Scientist: The target is the ferritin-like metal-binding protein YciE from Granulicella.

Target sequence: MNPDLTTYLHDHLAGANAAIEVIGLLQKHSGEPVLVSFLTSLLIEVQEDKLTLEKLLSSLSLGPSTLKDSAAWVGSQVVSLKVRGGKNAFGAFEGLEFLSLGIQGKLHLWKALERSVACGGVQDKPDFRLLIERAEVQHRNVEDLRLALATIAL

Starting minibinder sequence: MKSRAFRRLKEKIRELIRQGFSPDTIYLAVLLLVSFFADDDDDDEEDREERERLVRFFRRHERRFRRVERDGERFLRELFRLLDEEERR

Co-folded model of the target and the binder:
Amino acid sequence: MNPDLTTYLHDHLAGANAAIEVIGLLQKHSGEPVLVSFLTSLLIEVQEDKLTLEKLLSSLSLGPSTLKDSAAWVGSQVVSLKVRGGKNAFGAFEGLEFLSLGIQGKLHLWKALERSVACGGVQDKPDFRLLIERAEVQHRNVEDLRLALATIAL
Amino acid sequence: MKSRAFRRLKEKIRELIRQGFSPDTIYLAVLLLVSFFADDDDDDEEDREERERLVRFFRRHERRFRRVERDGERFLRELFRLLDEEERR
Repeated sequence: MNPDLTTYLHDHLAGANAAIEVIGLLQKHSGEPVLVSFLTSLLIEVQEDKLTLEKLLSSLSLGPSTLKDSAAWVGSQVVSLKVRGGKNAFGAFEGLEFLSLGIQGKLHLWKALERSVACGGVQDKPDFRLLIERAEVQHRNVEDLRLALATIAL
Repeated sequence: MKSRAFRRLKEKIRELIRQGFSPDTIYLAVLLLVSFFADDDDDDEEDREERERLVRFFRRHERRFRRVERDGERFLRELFRLLDEEERR
């Protein structure tokens, strides 16, 4: 059992949970159908990617993380966004920045796991090529929106 | 007397177009901006009044925007047409 792989996967799982919370904060102000559709589609995909990661953890027989400090850092970012994220366009911009960085981290995760010998041997191995392509689209969509919002809100 | 908010929004959208953002991205960005206006508590009263004018404008034309909601290019054309009408009043 590789404790560094366990830590790496659990840190990214905590990141996925934080991303889900941030999408929820943005959804609180989303009454318009096209914005609802965008945020709901993103949420569904992030939840599916989280499930893929959870199944991979199970297939590797990896236990829950005992390292609180990584989860604490992610938790503090989400709490900070909860205080500001529902108040104005700048809070929405910060939420999008957190998501953009988180999706980029997920992209790095899939690229690293594609190279992992341990992950290569699991039953029902994820299609990392498709996960990478999906994360690239997610990042482009979120980052484009973030930069457009920067132009009109900042 | 014409509202500064509508002129400023048109200018911001023209800048997004100049920078090469797609109409769909511009649409989402405008919706986010308007969706968060009501919760902004750090602005002076004049800026608040201008933002409230924008919120009322989007509510008044909600049915028109819903008809084009899945087409950012049509949304932008309809938005500019309605903003031009508002400036003539």

All structures and outcomes here are computed predictions, not laboratory measurements.

What does T25Y do in the binder's second helix?

Colleague: It is predicted to diminish binding. Neither the starting binder nor this design can be placed reliably on the target, so contacts offer no explanation. The starting sequence remains the parent.

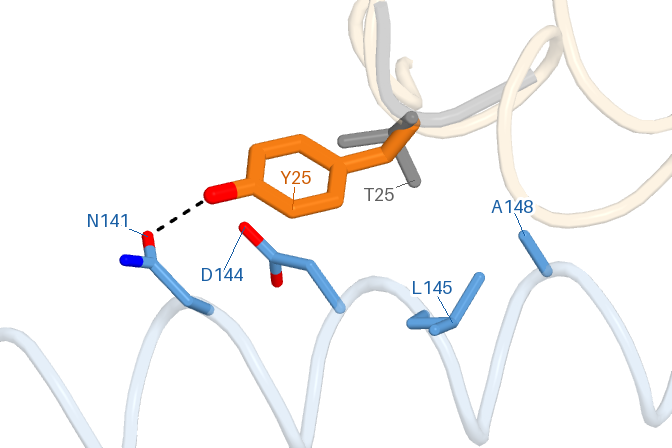
Binder change T25Y near target N141, D144, L145 and A148, with the old side chain gray, the new one orange and target residues blue. Dashes in these pictures mark polar contacts in a single prediction; the text goes by what most predictions agree on, which may be fewer bonds.

Scientist: What about E15M in the first helix, with F21L and F36Y in the loops?

Colleague: Together they are predicted to diminish binding. The binder's placement is still uncertain and no single change can be blamed. None is kept.

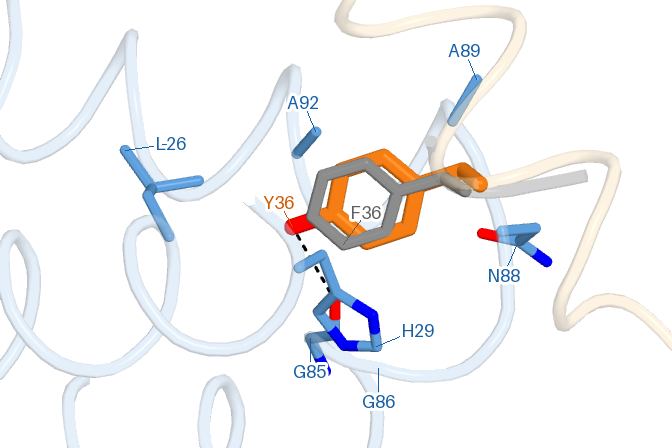
Binder change F36Y near target L26, H29, N88 and A92.

Scientist: And F21H alone?

Colleague: Predicted binding stays about the same. Histidine offers a more polar ring, but with neither version docking convincingly, this says little about what the position needs. The parent sequence stands.

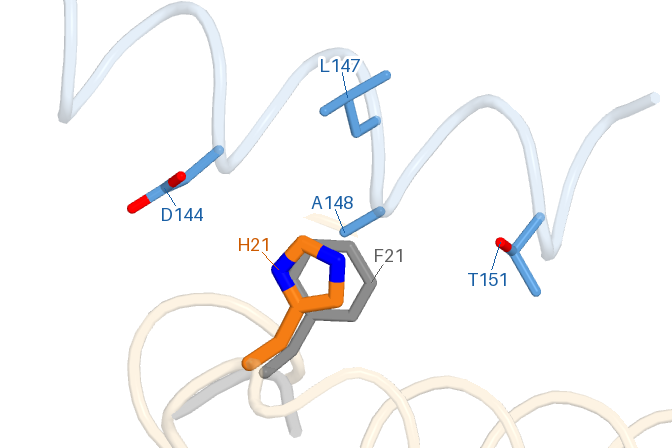
Binder change F21H near target D144, L147, A148 and T151.

Scientist: How do Y27Q and L32I fare, both in the second helix?

Colleague: The pair is predicted to boost binding greatly, and a well-defined complex appears. Binder I32 nestles against target L35, L145 and L149, while binder Q27 only grazes target V34. Isoleucine branches closer to the backbone than leucine and may fit that hydrophobic patch better, or removing the bulky tyrosine may let the helix settle. Their effects can't be separated, and both enter the parent sequence.

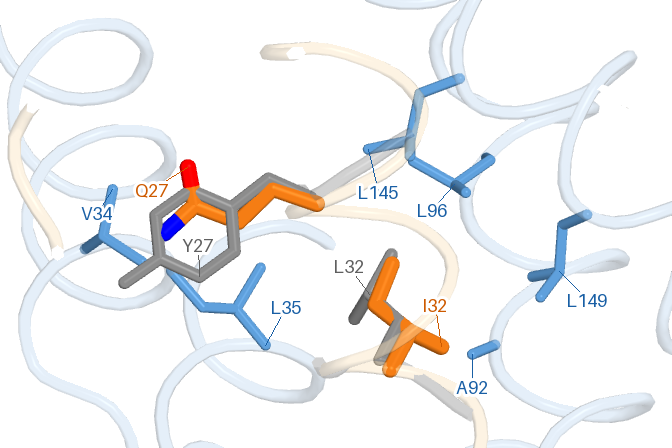
Binder changes L32I and Y27Q with target V34, L35, L145 and L149.

Scientist: On that parent, what comes of F21N, A29F and E69V?

Colleague: Predicted binding is sharply diminished, and the defined arrangement is lost. In the parent, binder F21 lies against target D144, L147 and A148, binder A29 also meets A148, and loop residue E69 brushes target P33 and V34. Asparagine gives up a broad nonpolar ring, and phenylalanine may be too large for the alanine's space. Either could be responsible. All three are dropped.

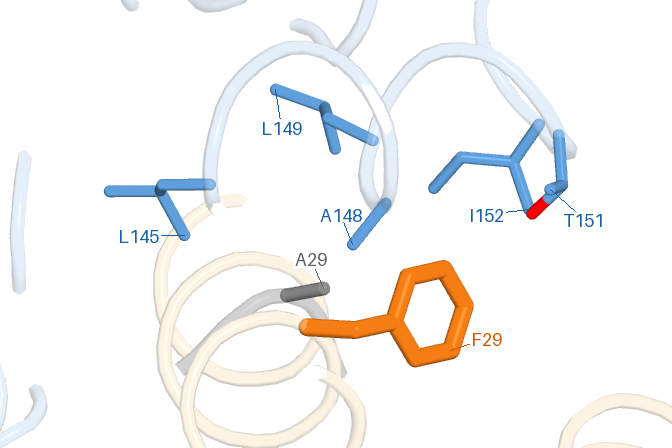
Binder change A29F among target L145, A148, L149 and I152.

Scientist: What happens with Q27I and L31K in the second helix?

Colleague: They are predicted to diminish binding severely, leaving no dependable docking. Binder Q27 had only slight contact with target V34, and binder L31 rested on target E32. Lysine might seem a natural partner for that glutamate, but the leucine's nonpolar packing may matter more, or isoleucine may suit position 27 poorly. The parent sequence is unchanged.

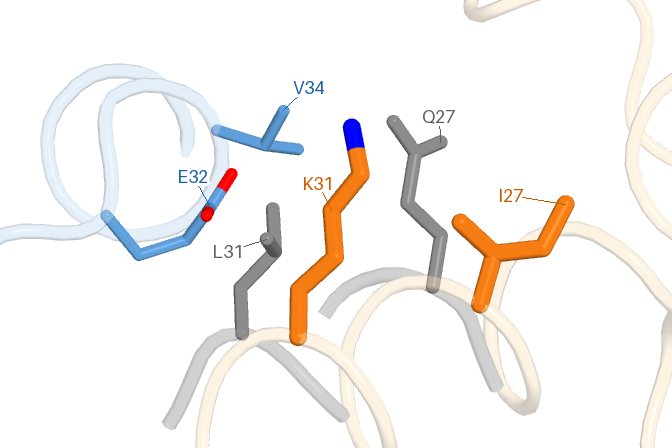
Binder changes L31K and Q27I beside target E32 and V34.

Scientist: And E15Y, F21S and Q27F?

Colleague: This design is predicted to diminish binding greatly, and its position on the target becomes uncertain. Binder E15 had leaned on target T151. Serine is too small to cover target D144, L147 and A148 as F21 did, and position 27 regains an aromatic ring near target V34. Any of these could contribute, and none is carried forward.

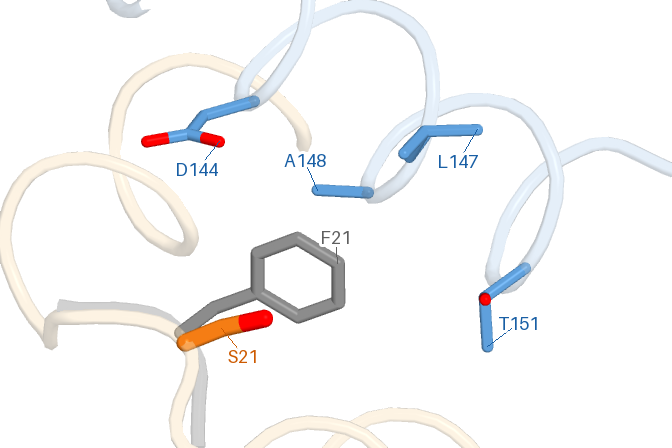
Binder change F21S facing target D144, L147, A148 and T151.

Scientist: What do E15D, L28F and F36A do?

Colleague: They are predicted to diminish binding steeply, with no reliable complex left. In the parent, binder L28 in the second helix fits among target V34, L35, F38 and L145, and binder F36 reaches target L26, H29, N88 and A92. A ring might crowd the first site, alanine would largely empty the second, and aspartate shortens the reach toward target T151. The causes are entangled, and the design is set aside.

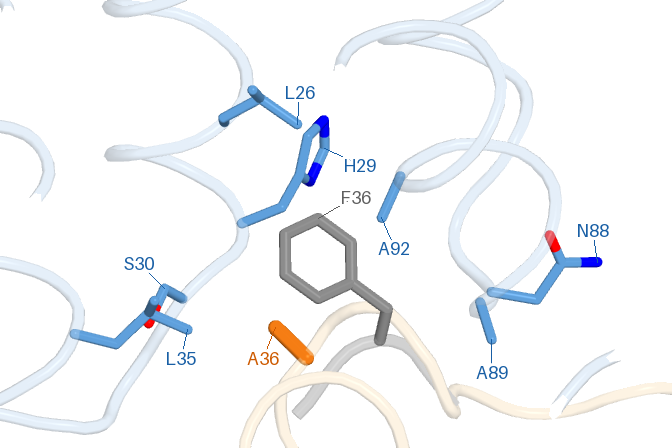
Binder change F36A near target L26, H29, N88 and A92.

Scientist: How about Q19T in the first helix, with Q27Y and L28M?

Colleague: Predicted binding is heavily diminished, and the docking becomes unclear. Binder Q19 had hydrogen-bonded to target T151, which the shorter threonine may not reach. Methionine replaces the branched L28 in its hydrophobic site with a more flexible chain. Tyrosine also returns at 27, though with two other changes present, that doesn't establish why the starting binder docks so uncertainly. We keep the parent sequence.

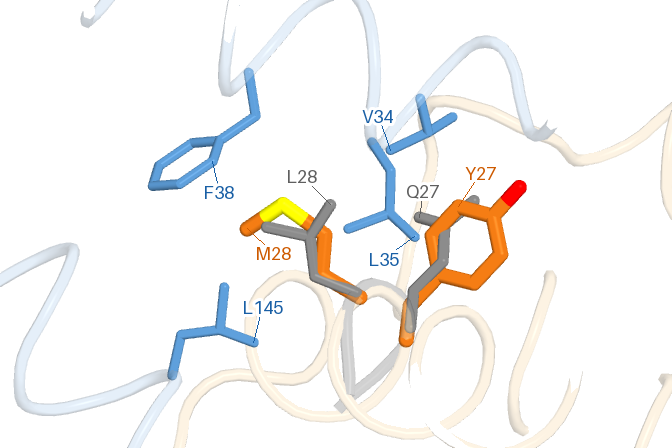
Binder changes L28M and Q27Y with target V34, L35, F38 and L145.

Scientist: What does F37Q do, in the loop after the second helix?

Colleague: It is predicted to boost binding. Both side chains merely skim target K87, so the contacts don't explain the gain. A polar residue may be more comfortable at this edge of the interface than a large hydrophobic ring. Q37 joins the parent sequence.

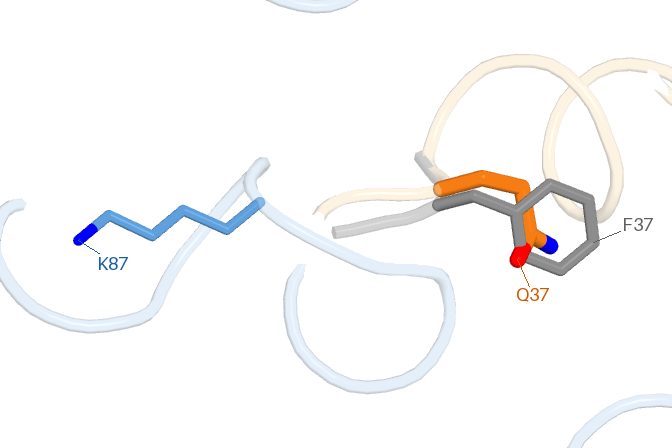
Binder change F37Q beside target K87.

Scientist: And K2P in the first helix with D24E in the second?

Colleague: They are predicted to leave binding essentially unchanged. Neither position makes a lasting contact with the target before or after, which probably explains the tolerance. Neither is adopted.

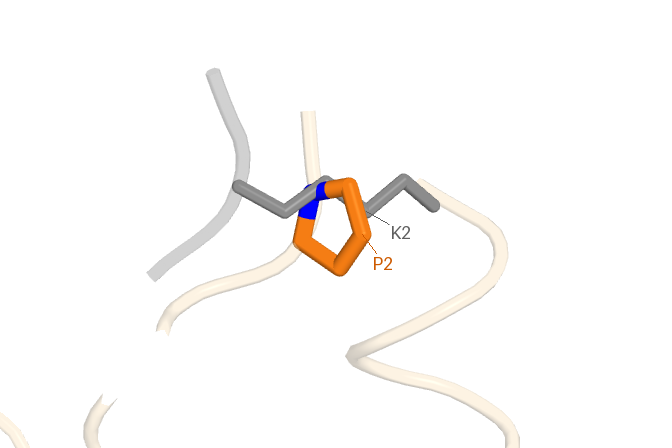
Binder change K2P, with no target residue close enough to show.

Scientist: What about L16F in the first helix and R66F in the third?

Colleague: A large drop in binding is predicted, and the binder no longer has a clear placement. Binder L16 sat against target A148, T151 and I152, and binder R66 lay along target P33. A rigid ring at 16 could hold the helices apart, while phenylalanine at 66 removes a flexible, charged side chain. Both are discarded.

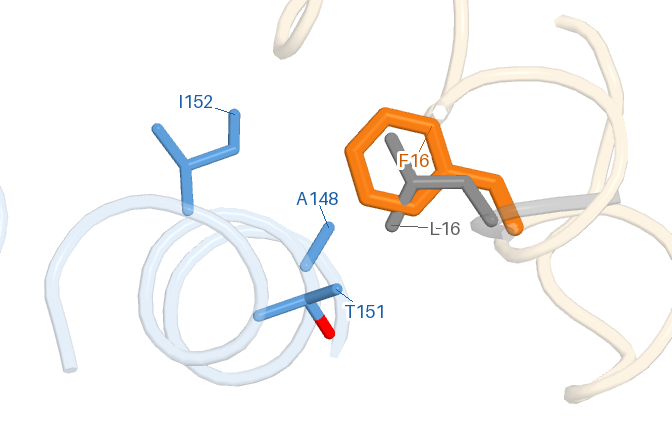
Binder change L16F against target A148, T151 and I152.

Scientist: How do F21L, Q37V and R66M turn out?

Colleague: They are predicted to diminish binding greatly, although the binder stays docked. Binder position 21 goes from touching target L147 and A148 to touching D144 and A148. V37 loses the faint contact with target K87, M66 still meets target P33, and binder L31 gains target V34. These small shifts hardly explain so large a loss, though the missing ring, polar group or charge could each matter. The parent sequence stays.

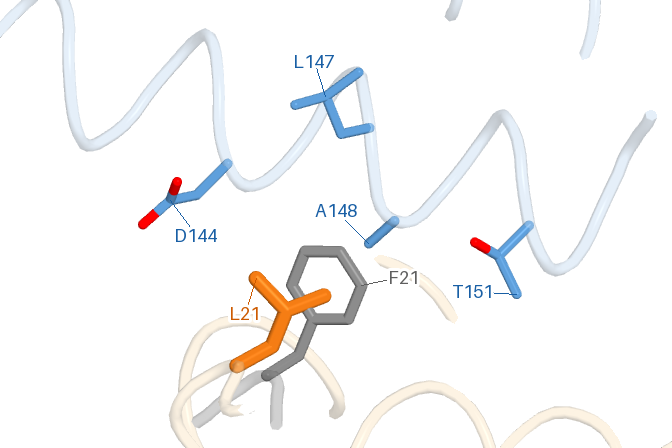
Binder change F21L near target D144, L147, A148 and T151.

Scientist: What follows from the loop changes A38G and D39P, with F65L in the third helix?

Colleague: This set is predicted to boost binding. Binder A38 scarcely reached target K87, whereas G38 forms a hydrogen bond with it, backbone to backbone. Binder D39 had no persistent contact, but P39 makes a backbone hydrogen bond to target N88. Glycine's freedom and proline's rigidity may together shape the loop to match the target's. Position 65 stays off the interface, while binder E69 now rests on target V34. No one change can take the credit, and all three are carried forward.

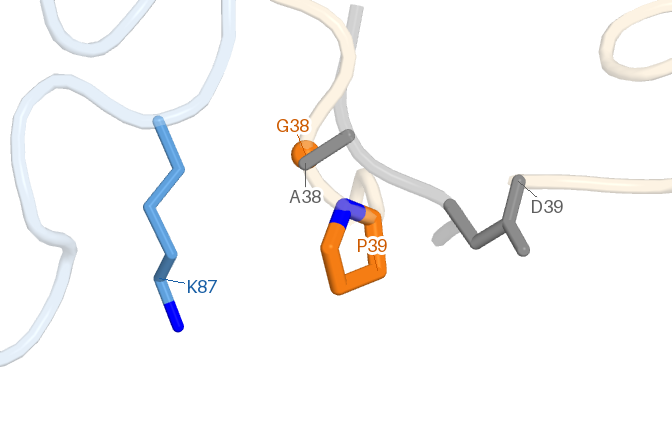
Binder changes A38G and D39P beside target K87.

Scientist: And K12N in the first helix?

Colleague: It makes little difference to predicted binding. Binder K12 lies against target I152 and hydrogen-bonds to its backbone. Asparagine keeps the packing but loses the bond, while binder L31 picks up target V34. That hydrogen bond seems dispensable, though the parent sequence retains K12.

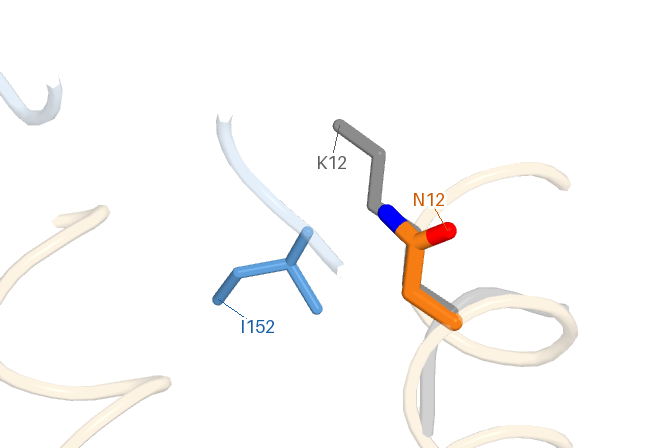
Binder change K12N next to target I152.

Scientist: What do L16A, S35A and R53A do, one in each helix?

Colleague: They are predicted to boost binding. Binder L16 touched target A148, T151 and I152, and A16 keeps only T151. However, binder I13 now reaches target I152, and binder A29 gains target L149 and I152, although K12 loses its hydrogen bond. A smaller residue at 16 may let the helices close in, which would also fit the loss in the design containing L16F. Binder S35 grazed target H29, G31 and E32, A35 grazes only H29, and position 53 stays clear of the target. The gain belongs to the set, which becomes part of the parent sequence.

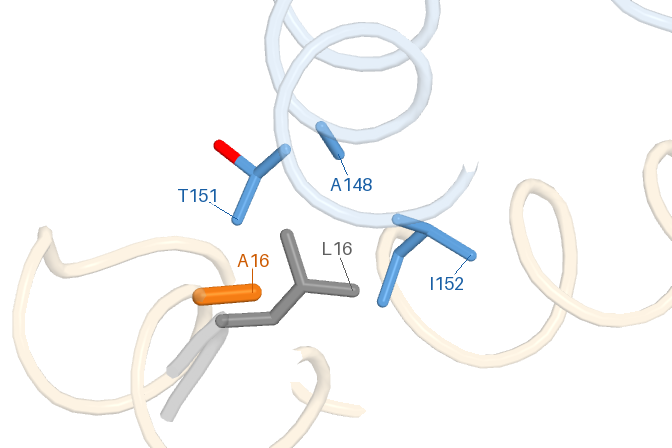
Binder change L16A facing target A148, T151 and I152.

Scientist: How about F21M, T25N and Q27I?

Colleague: These are predicted to diminish binding substantially. Binder M21 keeps target L147 and A148 but loses D144, which position 25 touches both before and after. I27 loses the light contact with target V34, and binder I13 leaves target I152, while binder E69 gains target P33. The fit may loosen around the first helix, but the responsible change is unclear. None is kept.

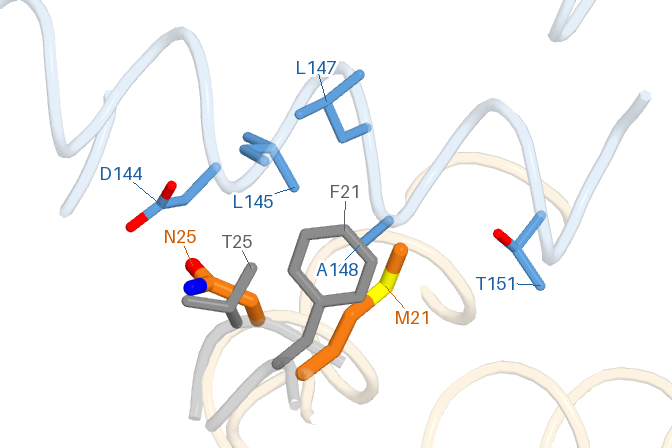
Binder changes F21M and T25N near target D144, L147, A148 and T151.

Scientist: And E69A, in the loop after the third helix?

Colleague: Predicted binding is about level. Binder E69 rested on target V34, which alanine only brushes. Binder L31 gains target L35, R66 loses its packing against target P33, and binder E62 comes near the like-charged target E32. These shifts may offset one another, and the parent sequence keeps E69.

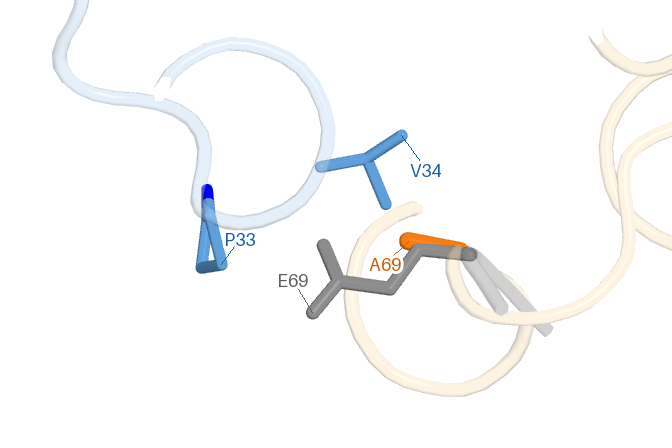
Binder change E69A near target P33 and V34.

Scientist: Which design is best overall?

Colleague: The one carrying L16A, Y27Q, L32I, S35A, F37Q, A38G, D39P, R53A and F65L. It is predicted to bind far better than the starting sequence, with a confidently modelled interface.

Final sequence: MKSRAFRRLKEKIREAIRQGFSPDTIQLAVLILVAFQGPDDDDDEEDREEREALVRFFRRHERRLRRVERDGERFLRELFRLLDEEERR

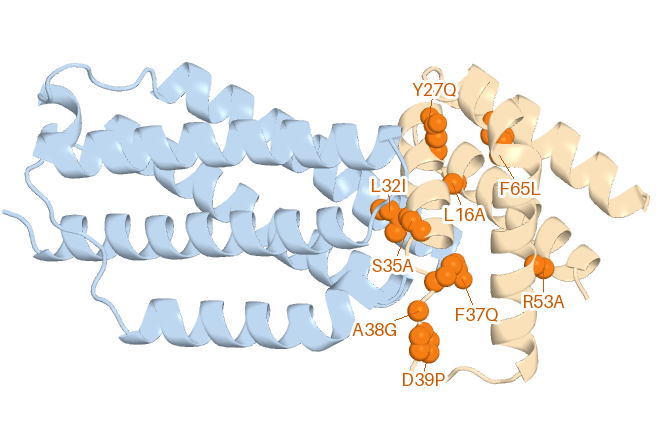
The final complex, with the target pale blue, the binder pale orange and side chains that differ from the start as orange spheres.

Scientist: So what does this target want from a binder?

Colleague: The predictions favor a closely fitted hydrophobic core. Binder L28 and I32 supply branched aliphatic side chains to the patch formed by target V34, L35, F38, L145 and L149. Binder I13, A29, V30 and L33 gather around target I152, with small residues favored at 16 and 29.

Two phenylalanines flank that core: binder F21 over target D144, L147 and A148, and binder F36 among target L26, H29, G86, N88 and A92. Backbone hydrogen bonds join binder F36, G38 and P39 to target A89, K87 and N88, respectively. At the rim, binder Q19 hydrogen-bonds to target T151, binder R66 forms a salt bridge with target E32, and glutamine is favored over phenylalanine at binder position 37.

The predictions argue against bulky rings at binder positions 16, 28 and 29, hydrophobic replacements for Q27 or R66, and giving up F21 or F36 once the binder is docked. Those warnings come from designs with several changes at once, so each is tentative for any single position.